Student: How does a binder cover a surface where greasy and aromatic side chains sit right beside charged ones? That is the problem at this site on a PadR family transcriptional regulator from Bacillota.

The target: MNTQLKKGILELCVLSVISKHDSYGYEIIDQIKDKIPMSEGTIYPMLRRLKNDKYLEDYTEQSESGPSRKYYKITDEGKKYLHSQLEDYKKLVESVKVLLEEGF

The starting minibinder: SPKAFIAALRRRAQELIAEASIVYLELDRVADENEGSEDPEVQAEIERLEQKLIDLSNEARGLKKLAKELAEAFA

In silico complex, binder last:
């Protein structure tokens, strides 16, 4: 699979995970690798980019028993972006399925 | 005992997860302090920290899987 296509899909997956609940870095990596074992160590640059684009914001939570954790929360702009991109992705997937099934 | 060994695997996995959280914060600090830098030494440090995070995550996942498999085998 093309590297740029994988990164685009992975970005949607990351936003989807965070949209369900605020998540910290390891938790995001763990969930993505559980569902998409082929994913690579591109998660951190992606989170930084999504924050800079204002689709995510972060906050630090002090733990009483361990190191602090940086959490990510999806913004309203991020939710709109996610919903729009997910609809486009669903349409693309359906079209691709039809073409591939016709060829095989 | 099998229970003690399984507990040790799970404890080690939690230690790796805690270390990964620290590495993540250090990675974020280095990236923030050097935003926009093209210094090759900075880029190498970021890459080193990213690789360390990946390695810690993979090891923790491996230990959790092994603990689960052993728990099922001795259940």
């Amino acid at each position: 699979m093309n590297t740029q296509l994988k990164k685009g899909i992975l970005e949607l997956c990351v936003l989807s995970v965070i949209s369900k609940h605020d998540s910290y870095g390891y938790e995001i990596i763990d969930q993505i690798k559980d569902k998409i074992p082929m994913s690579e160590g591109t998660i951190y640059p992606m989170l930084r980019r999504l924050k800079n684009d204002k689709y995510l914001e972060d906050y630090t939570e002090q733990s009483e028993s361990g190191p602090s954790r940086k959490y990510y929360k999806i913004t309203d702009e991020g939710k709109k972006y996610l919903h729009s991109q997910l609809e486009d992705y669903k349409k693309l997937v359906e079209s691709v399925k039809v073409l591939l099934e016709e060829g095989f | 005992s099998p229970k003690a060994f399984i507990a040790a695997l799970r404890r080690r996995a939690q230690e790796l997860i805690a270390e990964a959280s620290i590495v993540y914060l250090e990675l974020d600090r280095v990236a923030d302090e050097n935003e926009g830098s093209e210094d090759p030494e900075v880029q190498a440090e970021i890459e080193r920290l990213e690789q360390k995070l990946i390695d810690l995550s993979n090891e923790a996942r491996g230990l959790k899987k092994l603990a689960k498999e052993l728990a099922e085998a001795f259940a």

Tutor: Burying nonpolar surface generally pays, while taking water from a charged group costs energy unless a partner replaces it. Here binder helix 1 faces target Y44, R48 and K70, and helix 2 faces target Y26, I29 and D30. All structures and binding effects are computed, with none tested experimentally. Each round makes one substitution in the template, the best design so far.

Student: Would R61T strengthen the binder's grip?

Tutor: No, the predicted grip weakens. R61, on helix 2, forms a salt bridge and a backbone hydrogen bond with target D30 and lies against K33. Threonine probably cannot replace these, and the variant has no reliable pose.

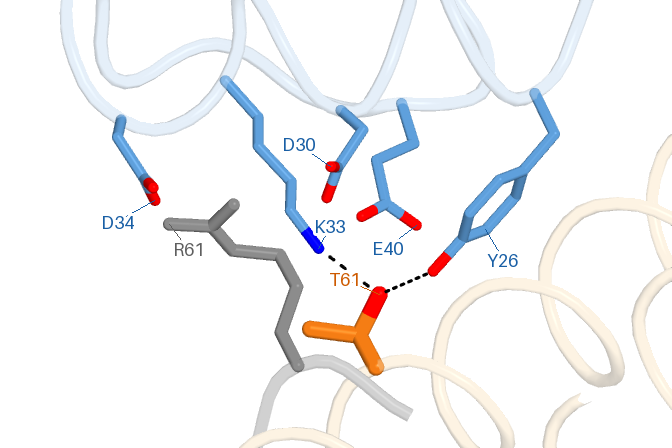
R61T with target Y26, D30 and K33, showing the old side chain in gray, the new in orange and the target in blue. Throughout, dashed lines are the polar contacts of just the one model drawn; the description keeps to bonds found in a majority of the models.

Student: If L27A were built, would it beat the template?

Tutor: Probably not; it is expected to fall short. L27, on helix 1, rests against target Y44. Alanine likely covers too little of that ring, though its placement is uncertain.

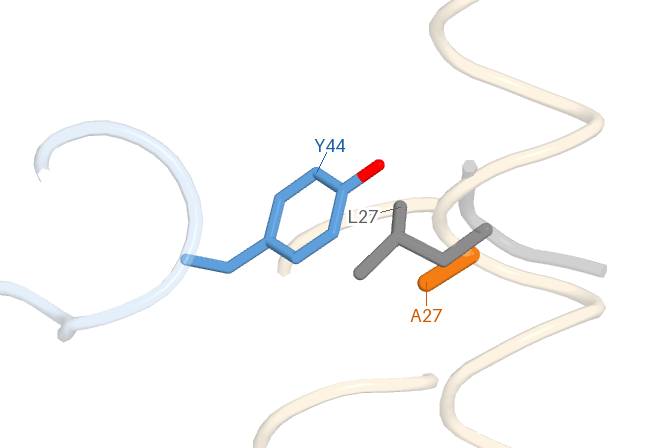
L27A beside target Y44.

Student: What does R61I do to complex formation?

Tutor: It is predicted to favor it greatly. Isoleucine gives up the salt bridge but nestles among target Y26, I29, D30 and K33, while binder S21 and S57 pick up target P67 and I29, respectively. This patch seems to reward nonpolar bulk, of which threonine offers less. R61I enters the template.

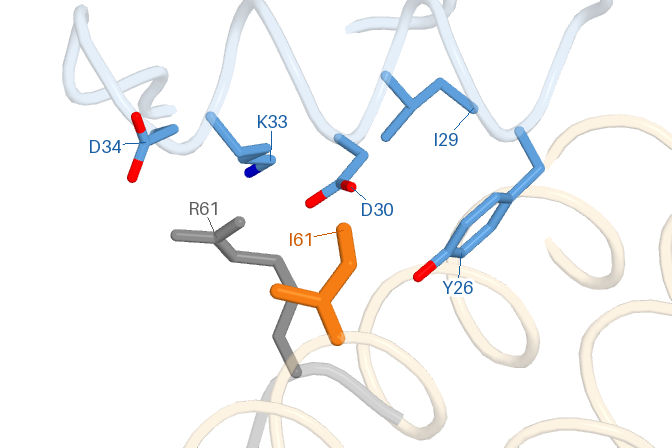
R61I among target Y26, I29, D30 and K33.

Student: Would switching to E50L improve the design?

Tutor: No, it is a lateral change in the predictions. Position 50, on helix 2, trades target P45 for G41 and Y44. Elsewhere, binder S21 gains a hydrogen bond to target R69, while binder Y24 loses target G25 and L47. Such shifts may cancel, and the template keeps E50.

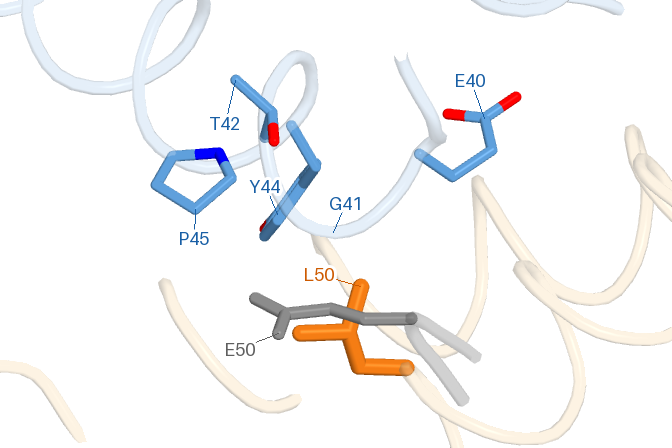
E50L near target G41, Y44 and P45.

Student: Should I worry that A60I might wreck binding?

Tutor: Yes, binding is predicted to worsen sharply. A60, on helix 2, sits against target Y26. The variant cannot be placed with confidence, but a plausible reading is that isoleucine lacks room.

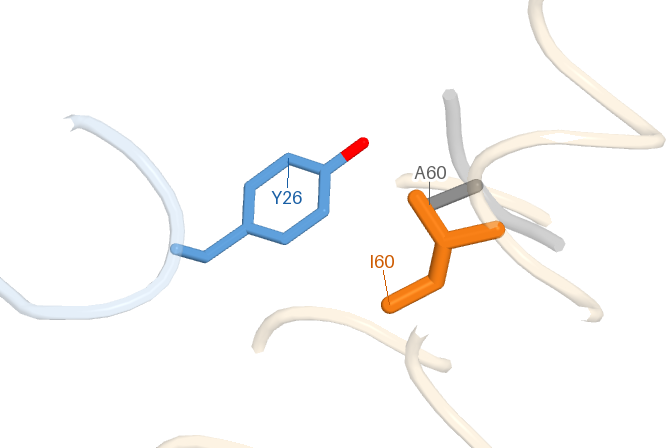
A60I beside target Y26.

Student: Would K64S tighten the hold on the target?

Tutor: No, the modelled hold is far weaker. K64, on helix 2, pairs with target D30, whereas serine only grazes target Y26. Binder Y24, D28 and E50 also lose packing. With R61 gone, the target's D30 may depend on this lysine for a countercharge.

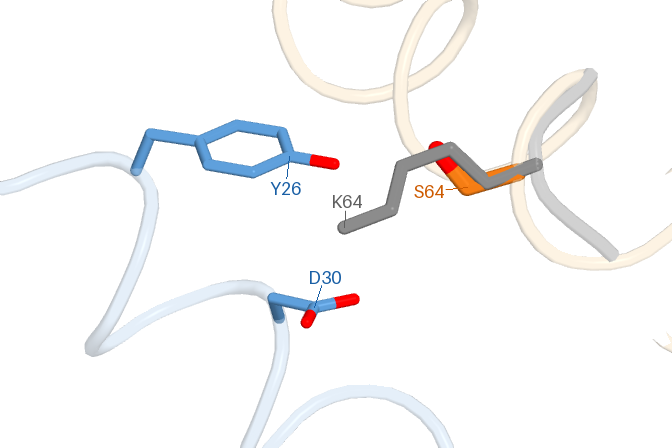
K64S with target Y26 and D30.

Student: Would a D32A variant outdo the template?

Tutor: Probably not; it is predicted to trail. D32, on helix 1, forms a salt bridge with target R48, which alanine scarcely reaches. The hydrogen bond from binder A31's backbone to that arginine also disappears, so both losses may contribute.

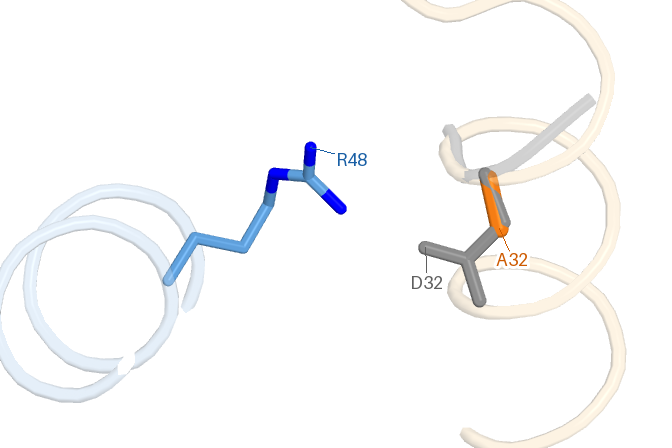
D32A beside target R48.

Student: How does D28L affect complex formation?

Tutor: It is predicted to disfavor it strongly. D28, on helix 1, bridges the charges of target R48 and K70 and hydrogen-bonds to Y44. Leucine is similar in shape but can do neither, which may explain why no dependable pose emerges.

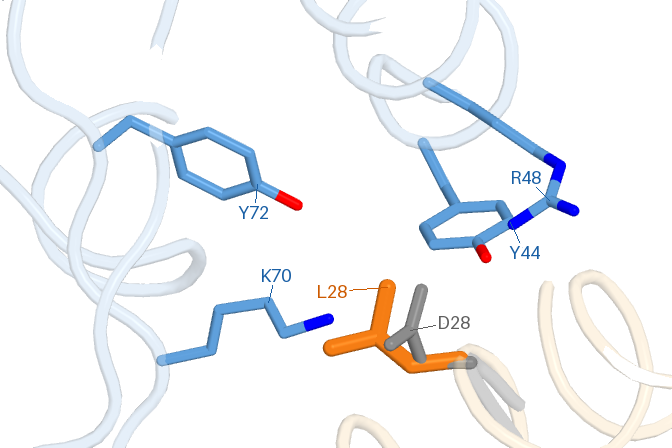
D28L laid onto the template's pose, with target Y44, R48, K70 and Y72.

Student: Would moving to I61D be an improvement?

Tutor: No, a large predicted setback, with no trustworthy pose. Aspartate would put a negative charge beside target D30, where isoleucine covers target Y26 and I29. Repulsion and lost nonpolar contact are both likely costs.

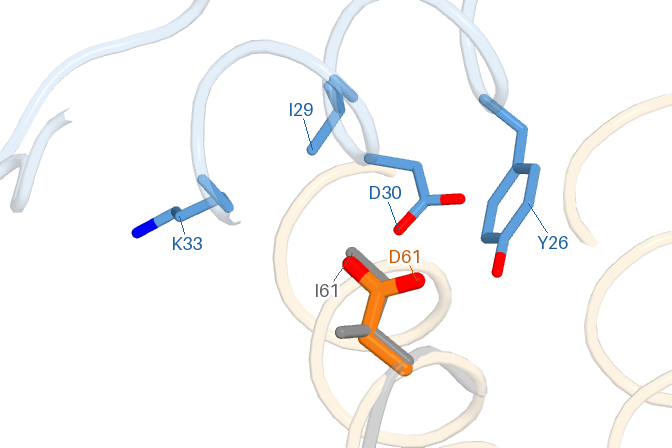
I61D laid onto the template's pose, with target Y26, I29, D30 and K33.

Student: Is A31T a reason to worry about binding?

Tutor: No, it seems to leave predicted binding alone. A31, on helix 1, touches target Y44 and R48. Threonine keeps both, exchanging a backbone hydrogen bond to the arginine for a hydrogen bond to the tyrosine, apparently an even trade. A31 stays.

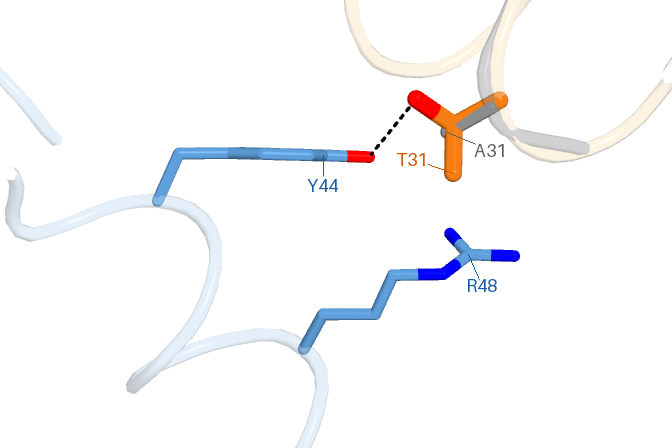
A31T with target Y44 and R48.

Student: Would L27R strengthen the grip?

Tutor: No, the computed grip is much weaker, and the pose is uncertain. Arginine replaces leucine's greasy contact on target Y44 with a charge near target R48. Together with L27A, this suggests the position needs both size and nonpolar character.

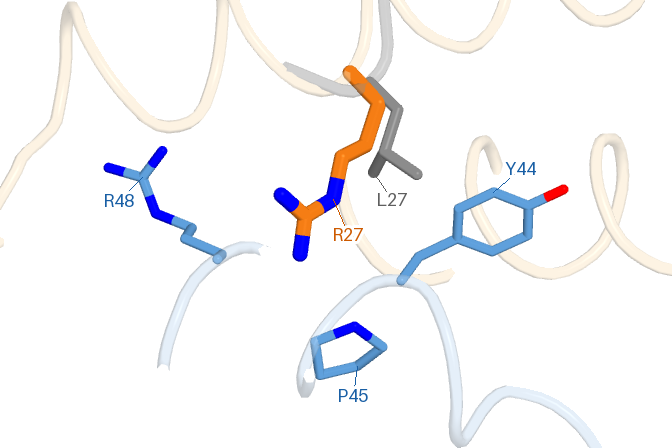
L27R near target Y44, P45 and R48.

Student: Suppose L53W were made. Would it beat the template?

Tutor: Most likely, yes, by prediction. L53, on helix 2, only brushes target I29, while tryptophan lies against both G25 and I29. The broad ring seems to fill spare room, outweighing packing lost by binder S21 and Y24. L53W joins R61I in the template.

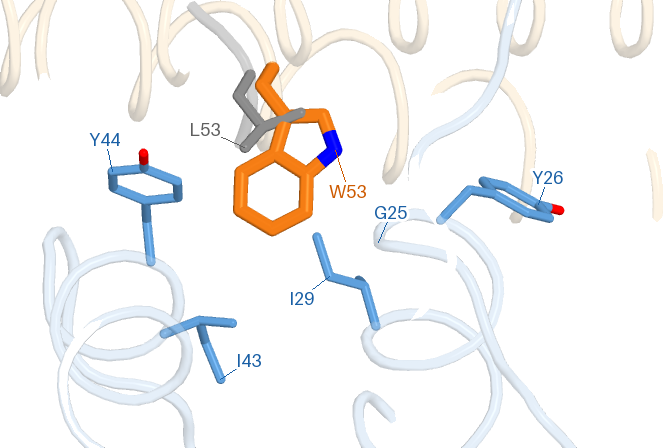
L53W with target G25, Y26 and I29.

Student: What is the forecast for complex formation with S21Y?

Tutor: It is predicted to be heavily disfavored. S21, on helix 1, skims the target around P67. Tyrosine contacts target S68 and R69 and hydrogen-bonds to the K70 backbone, but binder A18 and I22 lose target P67, and binder Y24 loses packing against target Y72. The ring may wedge its neighbors away.

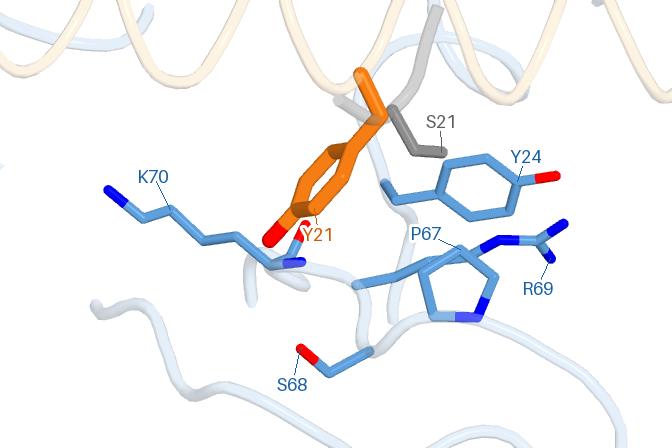
S21Y near target P67, S68, R69 and K70.

Student: Would trading the template for S57Y help?

Tutor: No, a major setback is expected. S57, on helix 2, lightly meets target Y26 and I29, and tyrosine presses against both, plus G25. These contacts do not explain the drop.

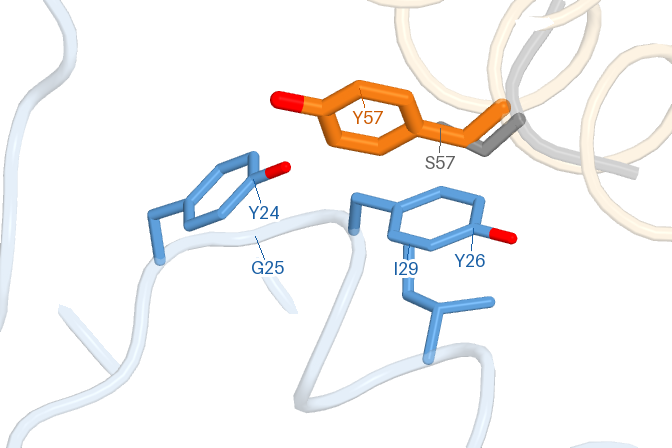
S57Y with target G25, Y26 and I29.

Student: Should I fear for binding with D28N?

Tutor: Yes, it is predicted to worsen. Asparagine still touches target K70 but loses the salt bridges and the hydrogen bond to target Y44. New polar contacts elsewhere, including binder E35 with target R48, apparently fail to compensate.

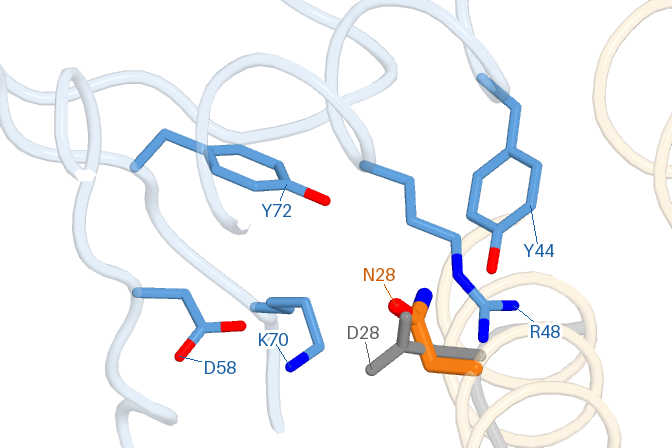
D28N among target Y44, R48, D58 and K70.

Student: Would D28A give a firmer grip?

Tutor: No, a far weaker one is predicted, without a reliable pose. Alanine removes a like charge near target D58, but aspartate's bonds to target Y44, R48 and K70 seem worth much more than that relief.

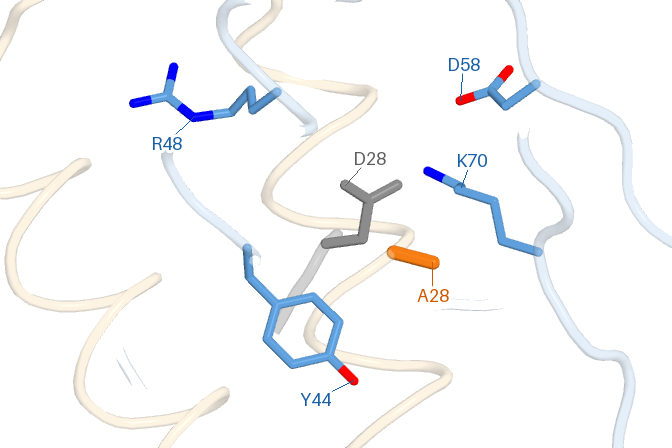
D28A among target Y44, R48, D58 and K70.

Student: If built, would E50N surpass the template?

Tutor: Most likely, yes; it is predicted to bind better. E50 now rests against target G41 and Y44, whereas asparagine hydrogen-bonds to the G41 backbone. Since leucine's packing brings no gain here, that specific bond may be what counts. E50N is carried into the template.

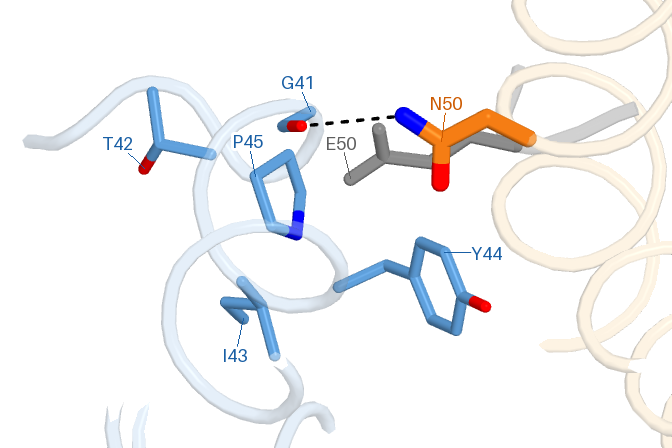
E50N near target G41 and Y44.

Student: What does D28W mean for complex formation?

Tutor: It is predicted to be disfavored. Tryptophan spreads over target Y44, R48, K51, K70 and Y72 and hydrogen-bonds to Y72, but the salt bridges vanish and binder A31 loses its packing. The added surface seems only a partial replacement for charge.

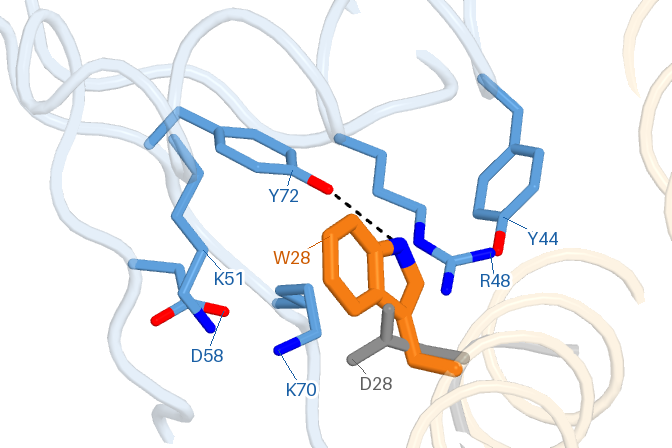
D28W among target Y44, R48, K51, K70 and Y72.

Student: Would adopting S21N improve the design?

Tutor: No, the predicted change is lateral. Where serine makes glancing contact, asparagine hydrogen-bonds to the backbone of target S68 and leans on R69, while binder L25 loses target K70. A modest side chain seems to fit where tyrosine does not. S21 stays.

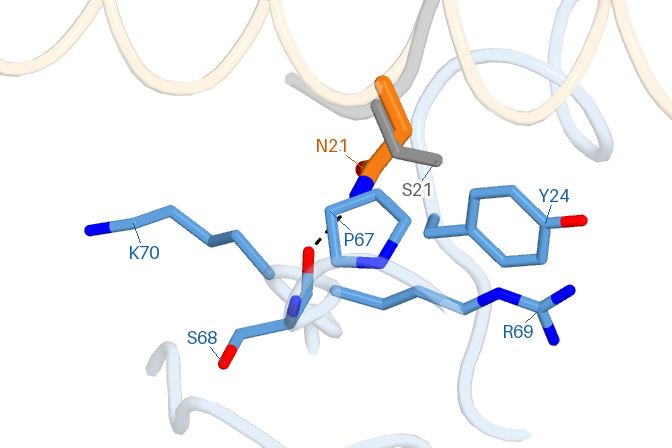
S21N near target S68, R69 and K70.

Student: Which design ranks highest overall?

Tutor: The one carrying E50N, L53W and R61I, which is predicted to bind far better than the start and has a confidently modelled interface.

Its sequence: SPKAFIAALRRRAQELIAEASIVYLELDRVADENEGSEDPEVQAEIERLNQKWIDLSNEAIGLKKLAKELAEAFA

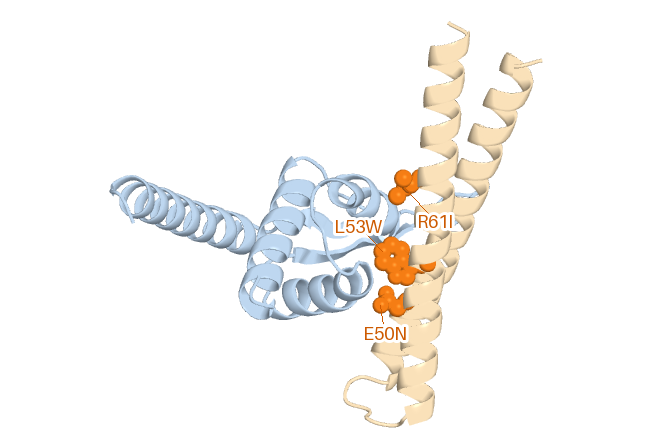
The whole final complex, with the target pale blue, the binder pale orange and the side chains changed by E50N, L53W and R61I as orange spheres.

Student: So what does this target want from a binder?

Tutor: On helix 1, the predictions favor aspartate at 28 facing target R48 and K70, another at 32 for R48, and leucine at 27 against target Y44. Binder Y24 also contacts target Y44, K70 and Y72, though no round tests it.

On helix 2, they favor isoleucine at 61 and tryptophan at 53 over the patch around target I29, and asparagine at 50 for the target's G41 backbone. They also favor keeping lysine at 64, although its salt bridge to target D30 is not among the final contacts.

They argue against removing the charge at binder 28, 32 or 64, shrinking or charging 27, and putting a short polar or acidic residue at 61. Binder 21, 57 and 60 are best kept small: at 21 and 57, tyrosine adds contacts and still sharply lowers predicted binding.